The target is papillomavirus protein E6: MAEVCPVRLDDFCNYYCVSLFDLSLPCIFCKFICDLQDLASFHLKRLSIVWRSGNPFICCRKCVRLSALYEAENYCVCVVKASALEGLLHKSLQSITIRCLCCYQLLDLCEKLDCCVRDENFSLVRGTWRGPCRTCISK

The starting antibody Fv, its residues prefixed H: or L: and numbered sequentially along each chain, is: VH: EVTLKESGPALVKPTQTLTLTCTFSGFSLDTAGIMVGWIRQPPGKALEWLANILWNDLKYYNPSLKNRLTISKDTSKNQVVLTMTNMDPVDTATYYCARLIQNYFAVWGQGTMVTVSS VL: DIQMTQSPSSLSASVGDRVTITCLASEDIGNPLAWYQQKPGKAPKLLIYAASKLQSGVPSRFSGSGSGTDYTLTISSLQPEDFATYYCQQFESQTLTFGGGTKVEIK

Computed backbone of the complex, before any changes:
Amino acid sequence: MAEVCPVRLDDFCNYYCVSLFDLSLPCIFCKFICDLQDLASFHLKRLSIVWRSGNPFICCRKCVRLSALYEAENYCVCVVKASALEGLLHKSLQSITIRCLCCYQLLDLCEKLDCCVRDENFSLVRGTWRGPCRTCISK
Amino acid sequence: EVTLKESGPALVKPTQTLTLTCTFSGFSLDTAGIMVGWIRQPPGKALEWLANILWNDLKYYNPSLKNRLTISKDTSKNQVVLTMTNMDPVDTATYYCARLIQNYFAVWGQGTMVTVSS
Amino acid sequence: DIQMTQSPSSLSASVGDRVTITCLASEDIGNPLAWYQQKPGKAPKLLIYAASKLQSGVPSRFSGSGSGTDYTLTISSLQPEDFATYYCQQFESQTLTFGGGTKVEIK
Repeated sequence: MAEVCPVRLDDFCNYYCVSLFDLSLPCIFCKFICDLQDLASFHLKRLSIVWRSGNPFICCRKCVRLSALYEAENYCVCVVKASALEGLLHKSLQSITIRCLCCYQLLDLCEKLDCCVRDENFSLVRGTWRGPCRTCISK
Repeated sequence: EVTLKESGPALVKPTQTLTLTCTFSGFSLDTAGIMVGWIRQPPGKALEWLANILWNDLKYYNPSLKNRLTISKDTSKNQVVLTMTNMDPVDTATYYCARLIQNYFAVWGQGTMVTVSS
Repeated sequence: DIQMTQSPSSLSASVGDRVTITCLASEDIGNPLAWYQQKPGKAPKLLIYAASKLQSGVPSRFSGSGSGTDYTLTISSLQPEDFATYYCQQFESQTLTFGGGTKVEIK
């Protein structure tokens, strides 16, 4: 590749000098062009652009949710109490990356702490810890 | 200012192949994330999407017409070309090209009327 | 395939009237809906995108709302230049689909 292949959506926009509001990128799974809400969600979740044969792909909200649920059902390695995770990993909860089981949203520290207070579990799914985010916690 | 203009034959005989050219200005299909598409409208009827082409040459076709449509681009000429095979009188319509932003047709050409008859 | 049912197919209204046009999807489409205005002999013009966001240069009397299966376009005070046909448009299953249109006639 003669040019840099940005993996962050904002870096992509800066490199190509395009506005997010004018950007049309396809979903890697369904191949549909992602709308502005898909682009915003992809960026806020800190997901990475996939480059195939020089073509950039992102993931729409629907396919992110389907993939997250599929992974949680099929690739869960273990389940631990949220309050035990710091001791298990010898890391602070703030420094441990945890994503939502259902929507892949990155959990903030408050969400991680709420899981401890609510006696929730964290699941290890494909190398990433998962738990409920505030939007999905009612499941 | 973004503008698009359609060109091609006004009259086509049944079974012939229609070729339409969209010439645009105010943007380039070399710009990442830019998409252009084609829409048609039979007289007095609703709009029907035909095909889109993305700057990186990814292409999207209306499934009901996919076997009859080919979309291509020539970025050096600021053109997008639509080819539709096996024309029939029911394909009589005004054909528009448009610049899309995501899945919305943001800027339209004026349209070109194509009549299919013997 | 998701069907888009646009109603009414036509209407007559007086200048100053509030006009509401409805677009119904046969199932939750999940994607934002757009609205277009087409005056006779002219190309369509984008009015509303993402269900409720007003395109630049469009008068504030136009508004869009809705989610899931039910979407509406509202003209709060109809003007003579609003005589046109209005189309909704959605995206599903790799297909962009327009509603059947609503013709607005000014009395």

None of these binders has been made or tested, so all structures and binding effects are predictions.

In CDR-H3, H:I101 rests against target D22. Does the H:I101Y mutant retain less affinity than the starting design?

Prediction: No, it holds more and becomes the running best. The tyrosine still meets D22, while H:Q102 gains hydrogen bonds to the target backbone at L20 and F21, and L:Q94 gains one at I33. Some CDR-H2 and CDR-L3 contacts are lost. A ring with a polar group may suit the acidic neighbour better than isoleucine does.

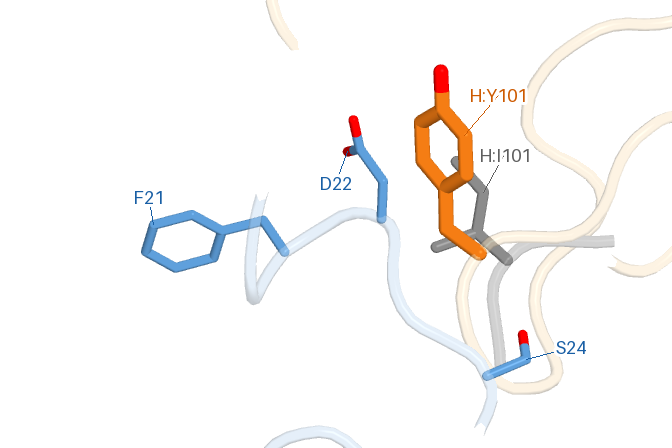
H:I101Y beside target F21, D22 and S24, with the old side chain gray, the new one orange and target residues blue. Dashes in these pictures mark polar contacts in a single prediction; the text goes by what most predictions agree on, which may be fewer bonds.

In CDR-H2, H:Y60 hydrogen-bonds to the backbone of target K31 and lies against I33. How does H:Y60G bind compared with the running best?

Prediction: It binds far more weakly, and no reliable binding arrangement emerges. Glycine removes both the ring and its hydroxyl, and may also loosen the binder's backbone.

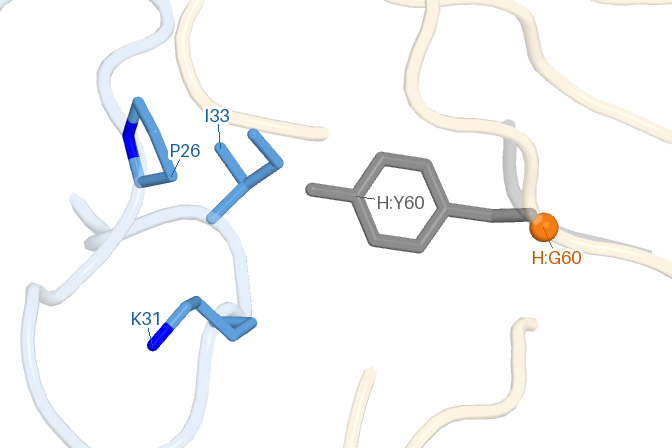
H:Y60G laid onto the earlier pose, with target P26, K31 and I33.

H:Y101 touches target D22, while L:Q94 in CDR-L3 contacts target F32 and I33 and bonds to the I33 backbone. Is it true that H:Y101I with L:Q94Y would leave binding unaffected?

Prediction: No, binding would drop sharply. H:I101 still touches D22, and L:Y94 meets target C30 and F32 without the backbone bond. H:Q102 also loses its bond to target F21. Undoing the earlier gain probably contributes, so L:Q94Y cannot take all the blame.

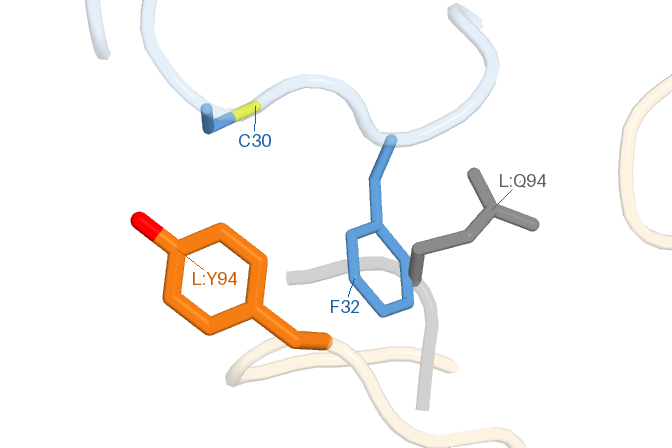
L:Q94Y with target C30 and F32, the old binder laid onto the new pose.

L:S93, also in CDR-L3, sits against target F32. Is L:S93D a gain-of-affinity mutation?

Prediction: No, affinity is about the same, and the serine stays. Aspartate keeps the F32 contact, and its charge appears to find no partner.

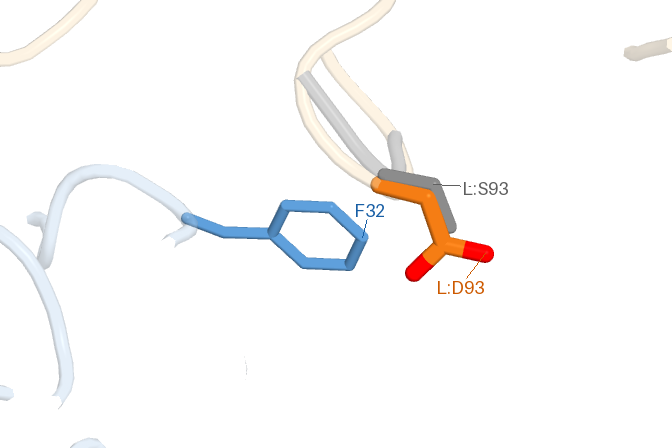
L:S93D next to target F32.

In CDR-H1, H:M35 nestles against target S24 and I33. Would H:M35N tighten or loosen the grip on the target?

Prediction: Loosen it greatly, leaving the binder's placement uncertain. Short, polar asparagine probably cannot fill the space that methionine occupies beside I33.

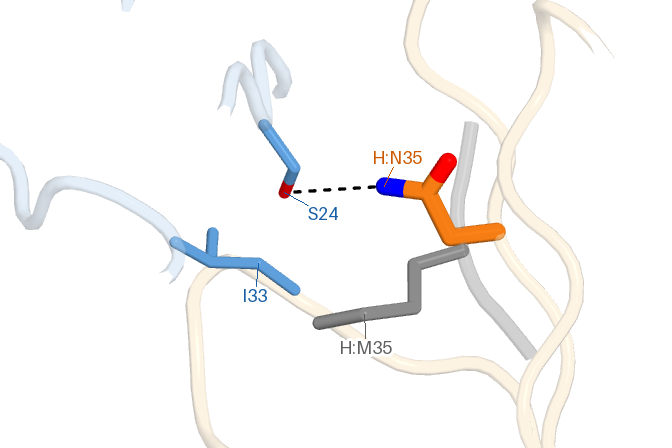
H:M35N with target S24 and I33.

H:Q102 in CDR-H3 hydrogen-bonds to the target backbone at L20, F21 and L23, bonds through its own backbone to S24, and touches D35, L36 and L39. Is binding better after H:Q102I, or not?

Prediction: Not. It is far worse, with no dependable model of the complex. Isoleucine lacks the amide that likely anchors this loop to the target backbone.

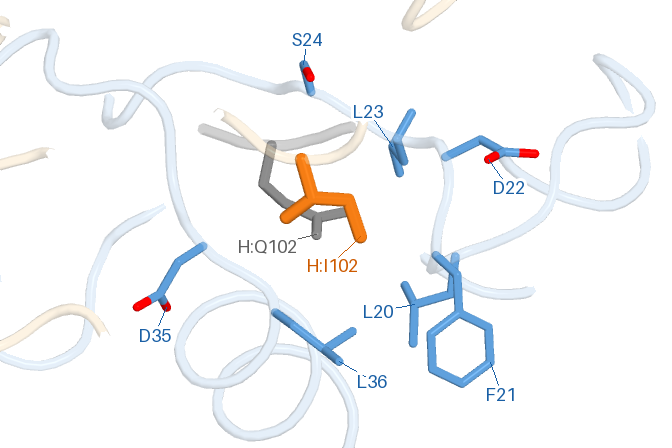
H:Q102I among target L20, F21, D22, L23, S24, D35 and L36.

L:E92 in CDR-L3 forms a salt bridge with target K62. Does the L:E92Y mutant retain less affinity than the running best?

Prediction: Yes, much less, and its contacts cannot be assigned with confidence. Neutral tyrosine cannot replace the charge pair, which is the likely cost.

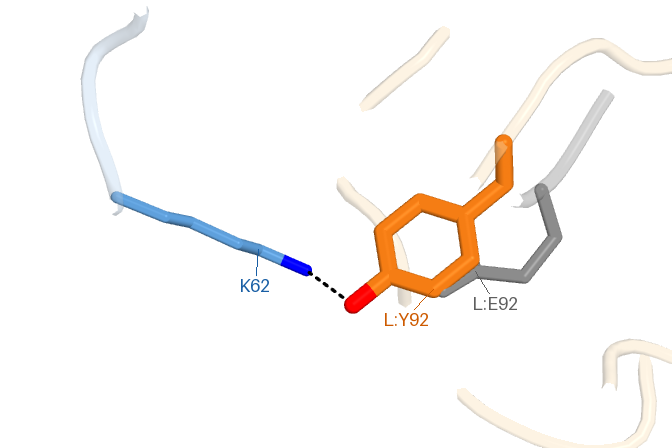
L:E92Y near target K62.

H:R99 in CDR-H3 only grazes target D22. How does H:R99I bind compared with the running best?

Prediction: It binds far more weakly, with no settled pose. So slight a contact does not explain the loss. Arginine may support the loop's shape or offer a favorable charge near D22.

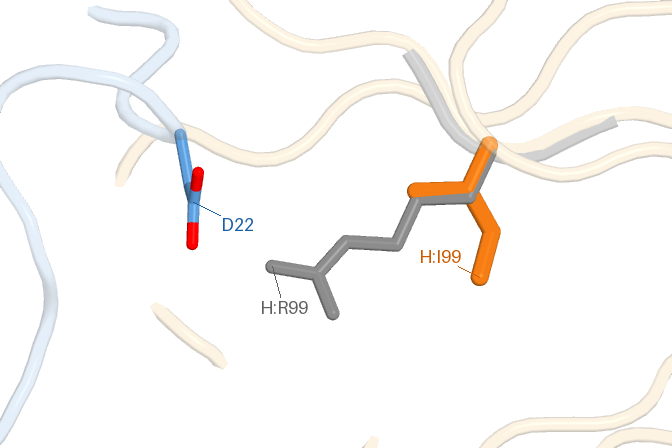
H:R99I laid onto the earlier pose, with target D22.

H:G33 in CDR-H1 shares a backbone-to-backbone hydrogen bond with target S24, and L:N31 in CDR-L1 brushes target D35 and R61. Is it true that H:G33H with L:N31Y would leave binding unaffected?

Prediction: No, binding would fall steeply, and the complex becomes uncertain. Either larger side chain could crowd the interface, but neither is tried alone.

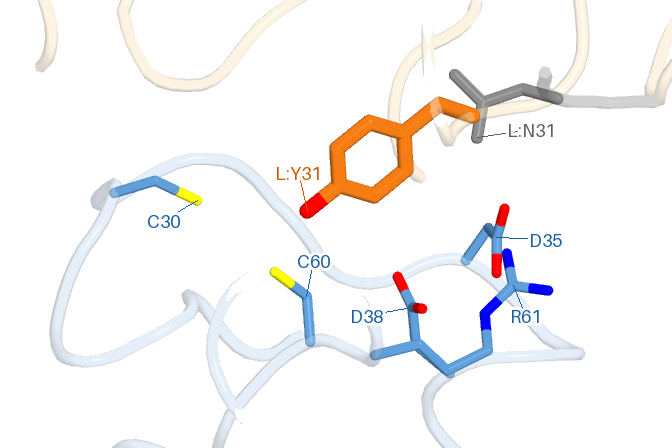
L:N31Y with target C30, D35, D38, C60 and R61.

H:L54 in CDR-H2 fits against target S24, P26 and I33. Is H:L54F a gain-of-affinity mutation?

Prediction: No, it greatly reduces affinity and yields no trustworthy pose. Both residues are hydrophobic, so the ring's size or shape is the probable obstacle.

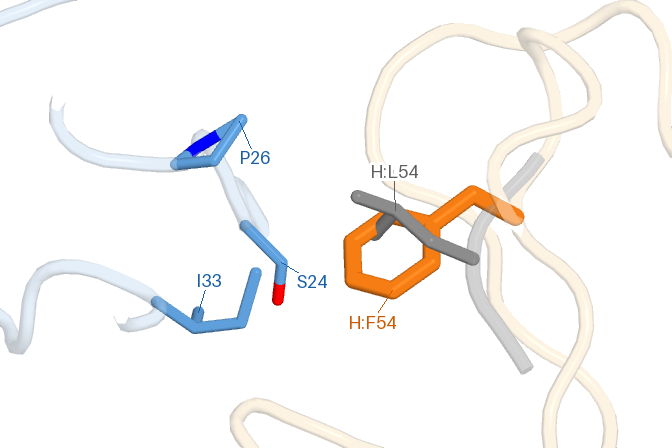
H:L54F beside target S24, P26 and I33.

H:A32 in CDR-H1 touches the aromatic target residues F12 and Y16. Would H:A32P tighten or loosen the grip?

Prediction: Tighten it, and this mutant becomes the running best. Proline keeps both contacts, and H:Q102 gains a backbone-to-backbone bond with target L23. Proline may offer the rings more nonpolar surface while steadying the loop.

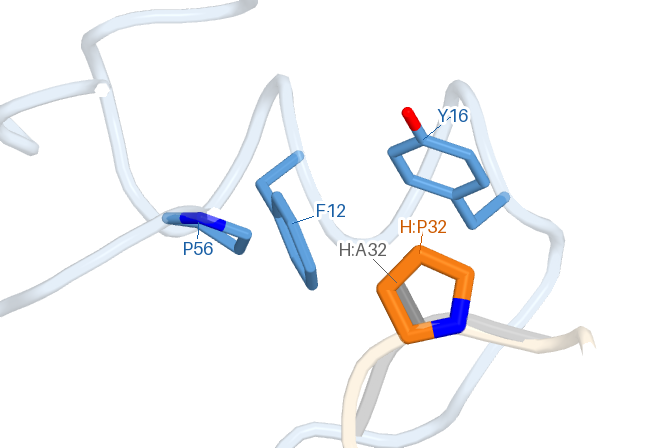
H:A32P with target F12, Y16 and P56.

H:Y101 lies against target D22, while H:Q102 now bonds to target F21, L23 and S24 and touches D35, L36 and L39. Is binding better after H:Y101H with H:Q102M, or not?

Prediction: Not. It is much worse, and the binder has no clear placement. Losing the glutamine amide is a plausible cause, as with H:Q102I, though this pair alone cannot separate the two mutations.

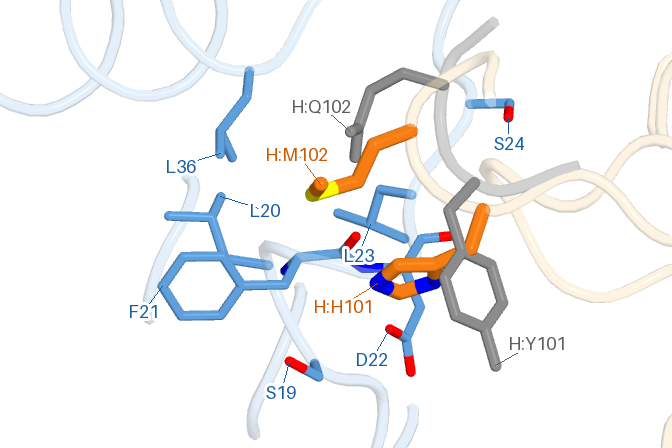
H:Q102M and H:Y101H laid onto the earlier pose, with target S19 through S24 and L36.

L:G30 in CDR-L1 has no lasting contact with the target, and L:F91 in CDR-L3 leans on target D35. Does the mutant carrying L:G30D and L:F91S retain less affinity than the running best?

Prediction: No, it holds more, and both mutations are carried forward. L:D30 forms a salt bridge and a backbone hydrogen bond with target R61, while L:S91 makes no steady contact. The bridge from L:E92 to target K62 reappears, although H:Q102 and H:N103 lose hydrogen bonds and L:S93 leaves target F32. Charge pairing may drive the gain, but neither mutation is isolated.

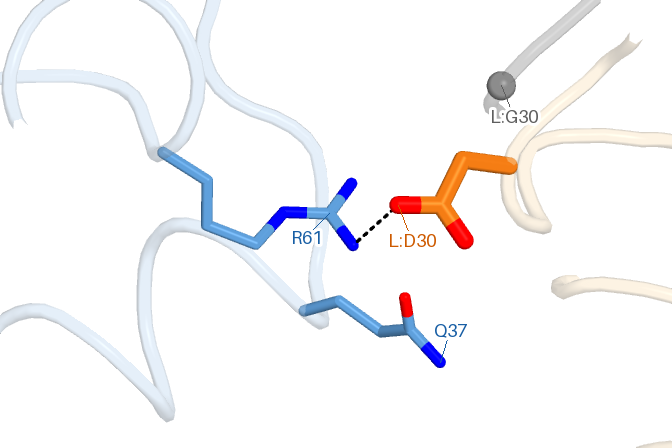
L:G30D with target Q37 and R61.

H:Y101 still rests on target D22. How does H:Y101H alone bind compared with the running best?

Prediction: It binds about equally well, and the tyrosine stays. Histidine keeps the contact and adds a hydrogen bond to D22 without a clear benefit. Either polar ring seems adequate, which points to H:Q102M as the likelier problem in the earlier pair.

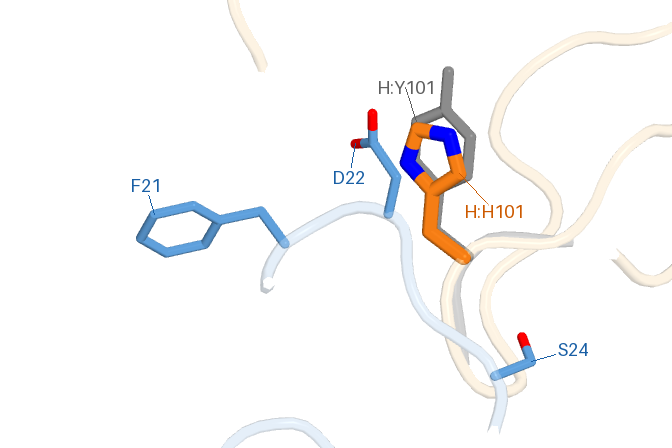
H:Y101H beside target F21, D22 and S24.

L:Q94 now contacts only target F32. Is it true that L:Q94F would leave binding unaffected?

Prediction: No, binding would drop. Phenylalanine touches target K31 and F32, and H:N103 regains its bond to the backbone of target I33, so the contacts do not explain the loss. Together with the L:Q94Y pair, this suggests that aromatic bulk fits poorly here.

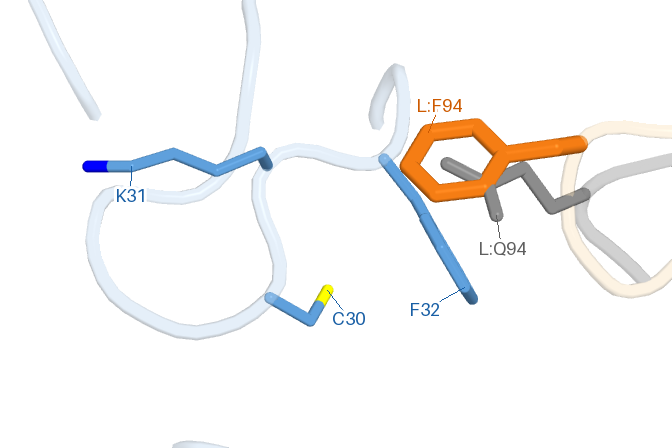
L:Q94F with target C30, K31 and F32.

H:M35 remains against target S24 and I33. Is H:M35T a gain-of-affinity mutation?

Prediction: No, it reduces affinity. Threonine hydrogen-bonds to S24 but no longer reaches I33. H:N56 gains a bond to target N55, while H:L54 loses contact with target S24 and P26. As with asparagine, a short polar side chain seems a poor exchange for methionine's packing.

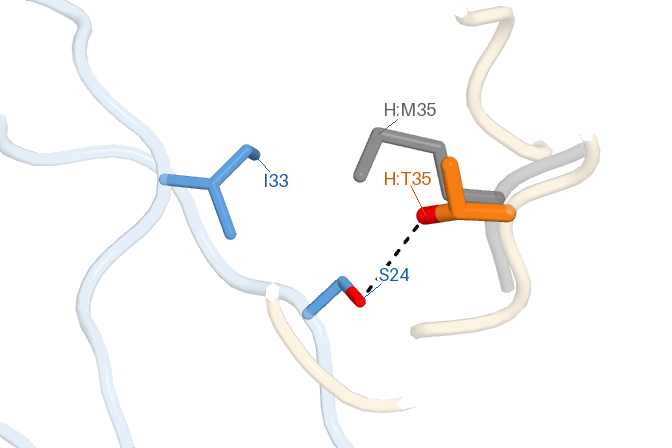
H:M35T with target S24 and I33.

The best design overall carries H:A32P, H:I101Y, L:G30D and L:F91S. It is predicted to bind far better than the start, with moderate confidence in the modelled interface.

Its sequence is: VH: EVTLKESGPALVKPTQTLTLTCTFSGFSLDTPGIMVGWIRQPPGKALEWLANILWNDLKYYNPSLKNRLTISKDTSKNQVVLTMTNMDPVDTATYYCARLYQNYFAVWGQGTMVTVSS VL: DIQMTQSPSSLSASVGDRVTITCLASEDIDNPLAWYQQKPGKAPKLLIYAASKLQSGVPSRFSGSGSGTDYTLTISSLQPEDFATYYCQQSESQTLTFGGGTKVEIK

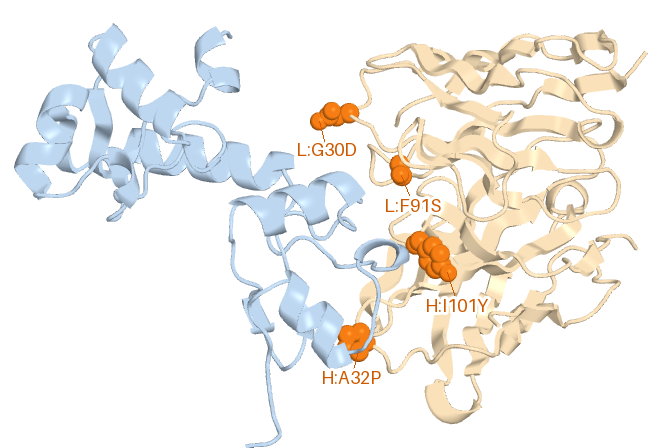
The whole final complex, with the target pale blue, the binder pale orange and side chains that differ from the start as orange spheres.

The predictions favor a binder that hydrogen-bonds to the target stretch from L20 to S24, using glutamine at H:102 and the backbone of H:G33, with tyrosine or histidine at H:101 beside target D22. Around target I33 they favor closely fitted packing from methionine at H:35, leucine at H:54 and tyrosine at H:60, which also bonds to the backbone of target K31. Proline at H:32 suits target F12 and Y16.

On the light chain, they favor acidic residues facing the target's basic ones: glutamate at L:92 for K62 and aspartate at L:30 for R61, the latter supported only in combination with serine at L:91. Arginine at H:99 is worth keeping despite its slight contact.

They disfavor removing the H:102 amide, the H:60 side chain or the L:92 charge, placing short polar residues at H:35, adding aromatic bulk at H:54 or L:94, and enlarging H:33 and L:31 together. On this target, an extra modelled contact does not by itself mean tighter predicted binding.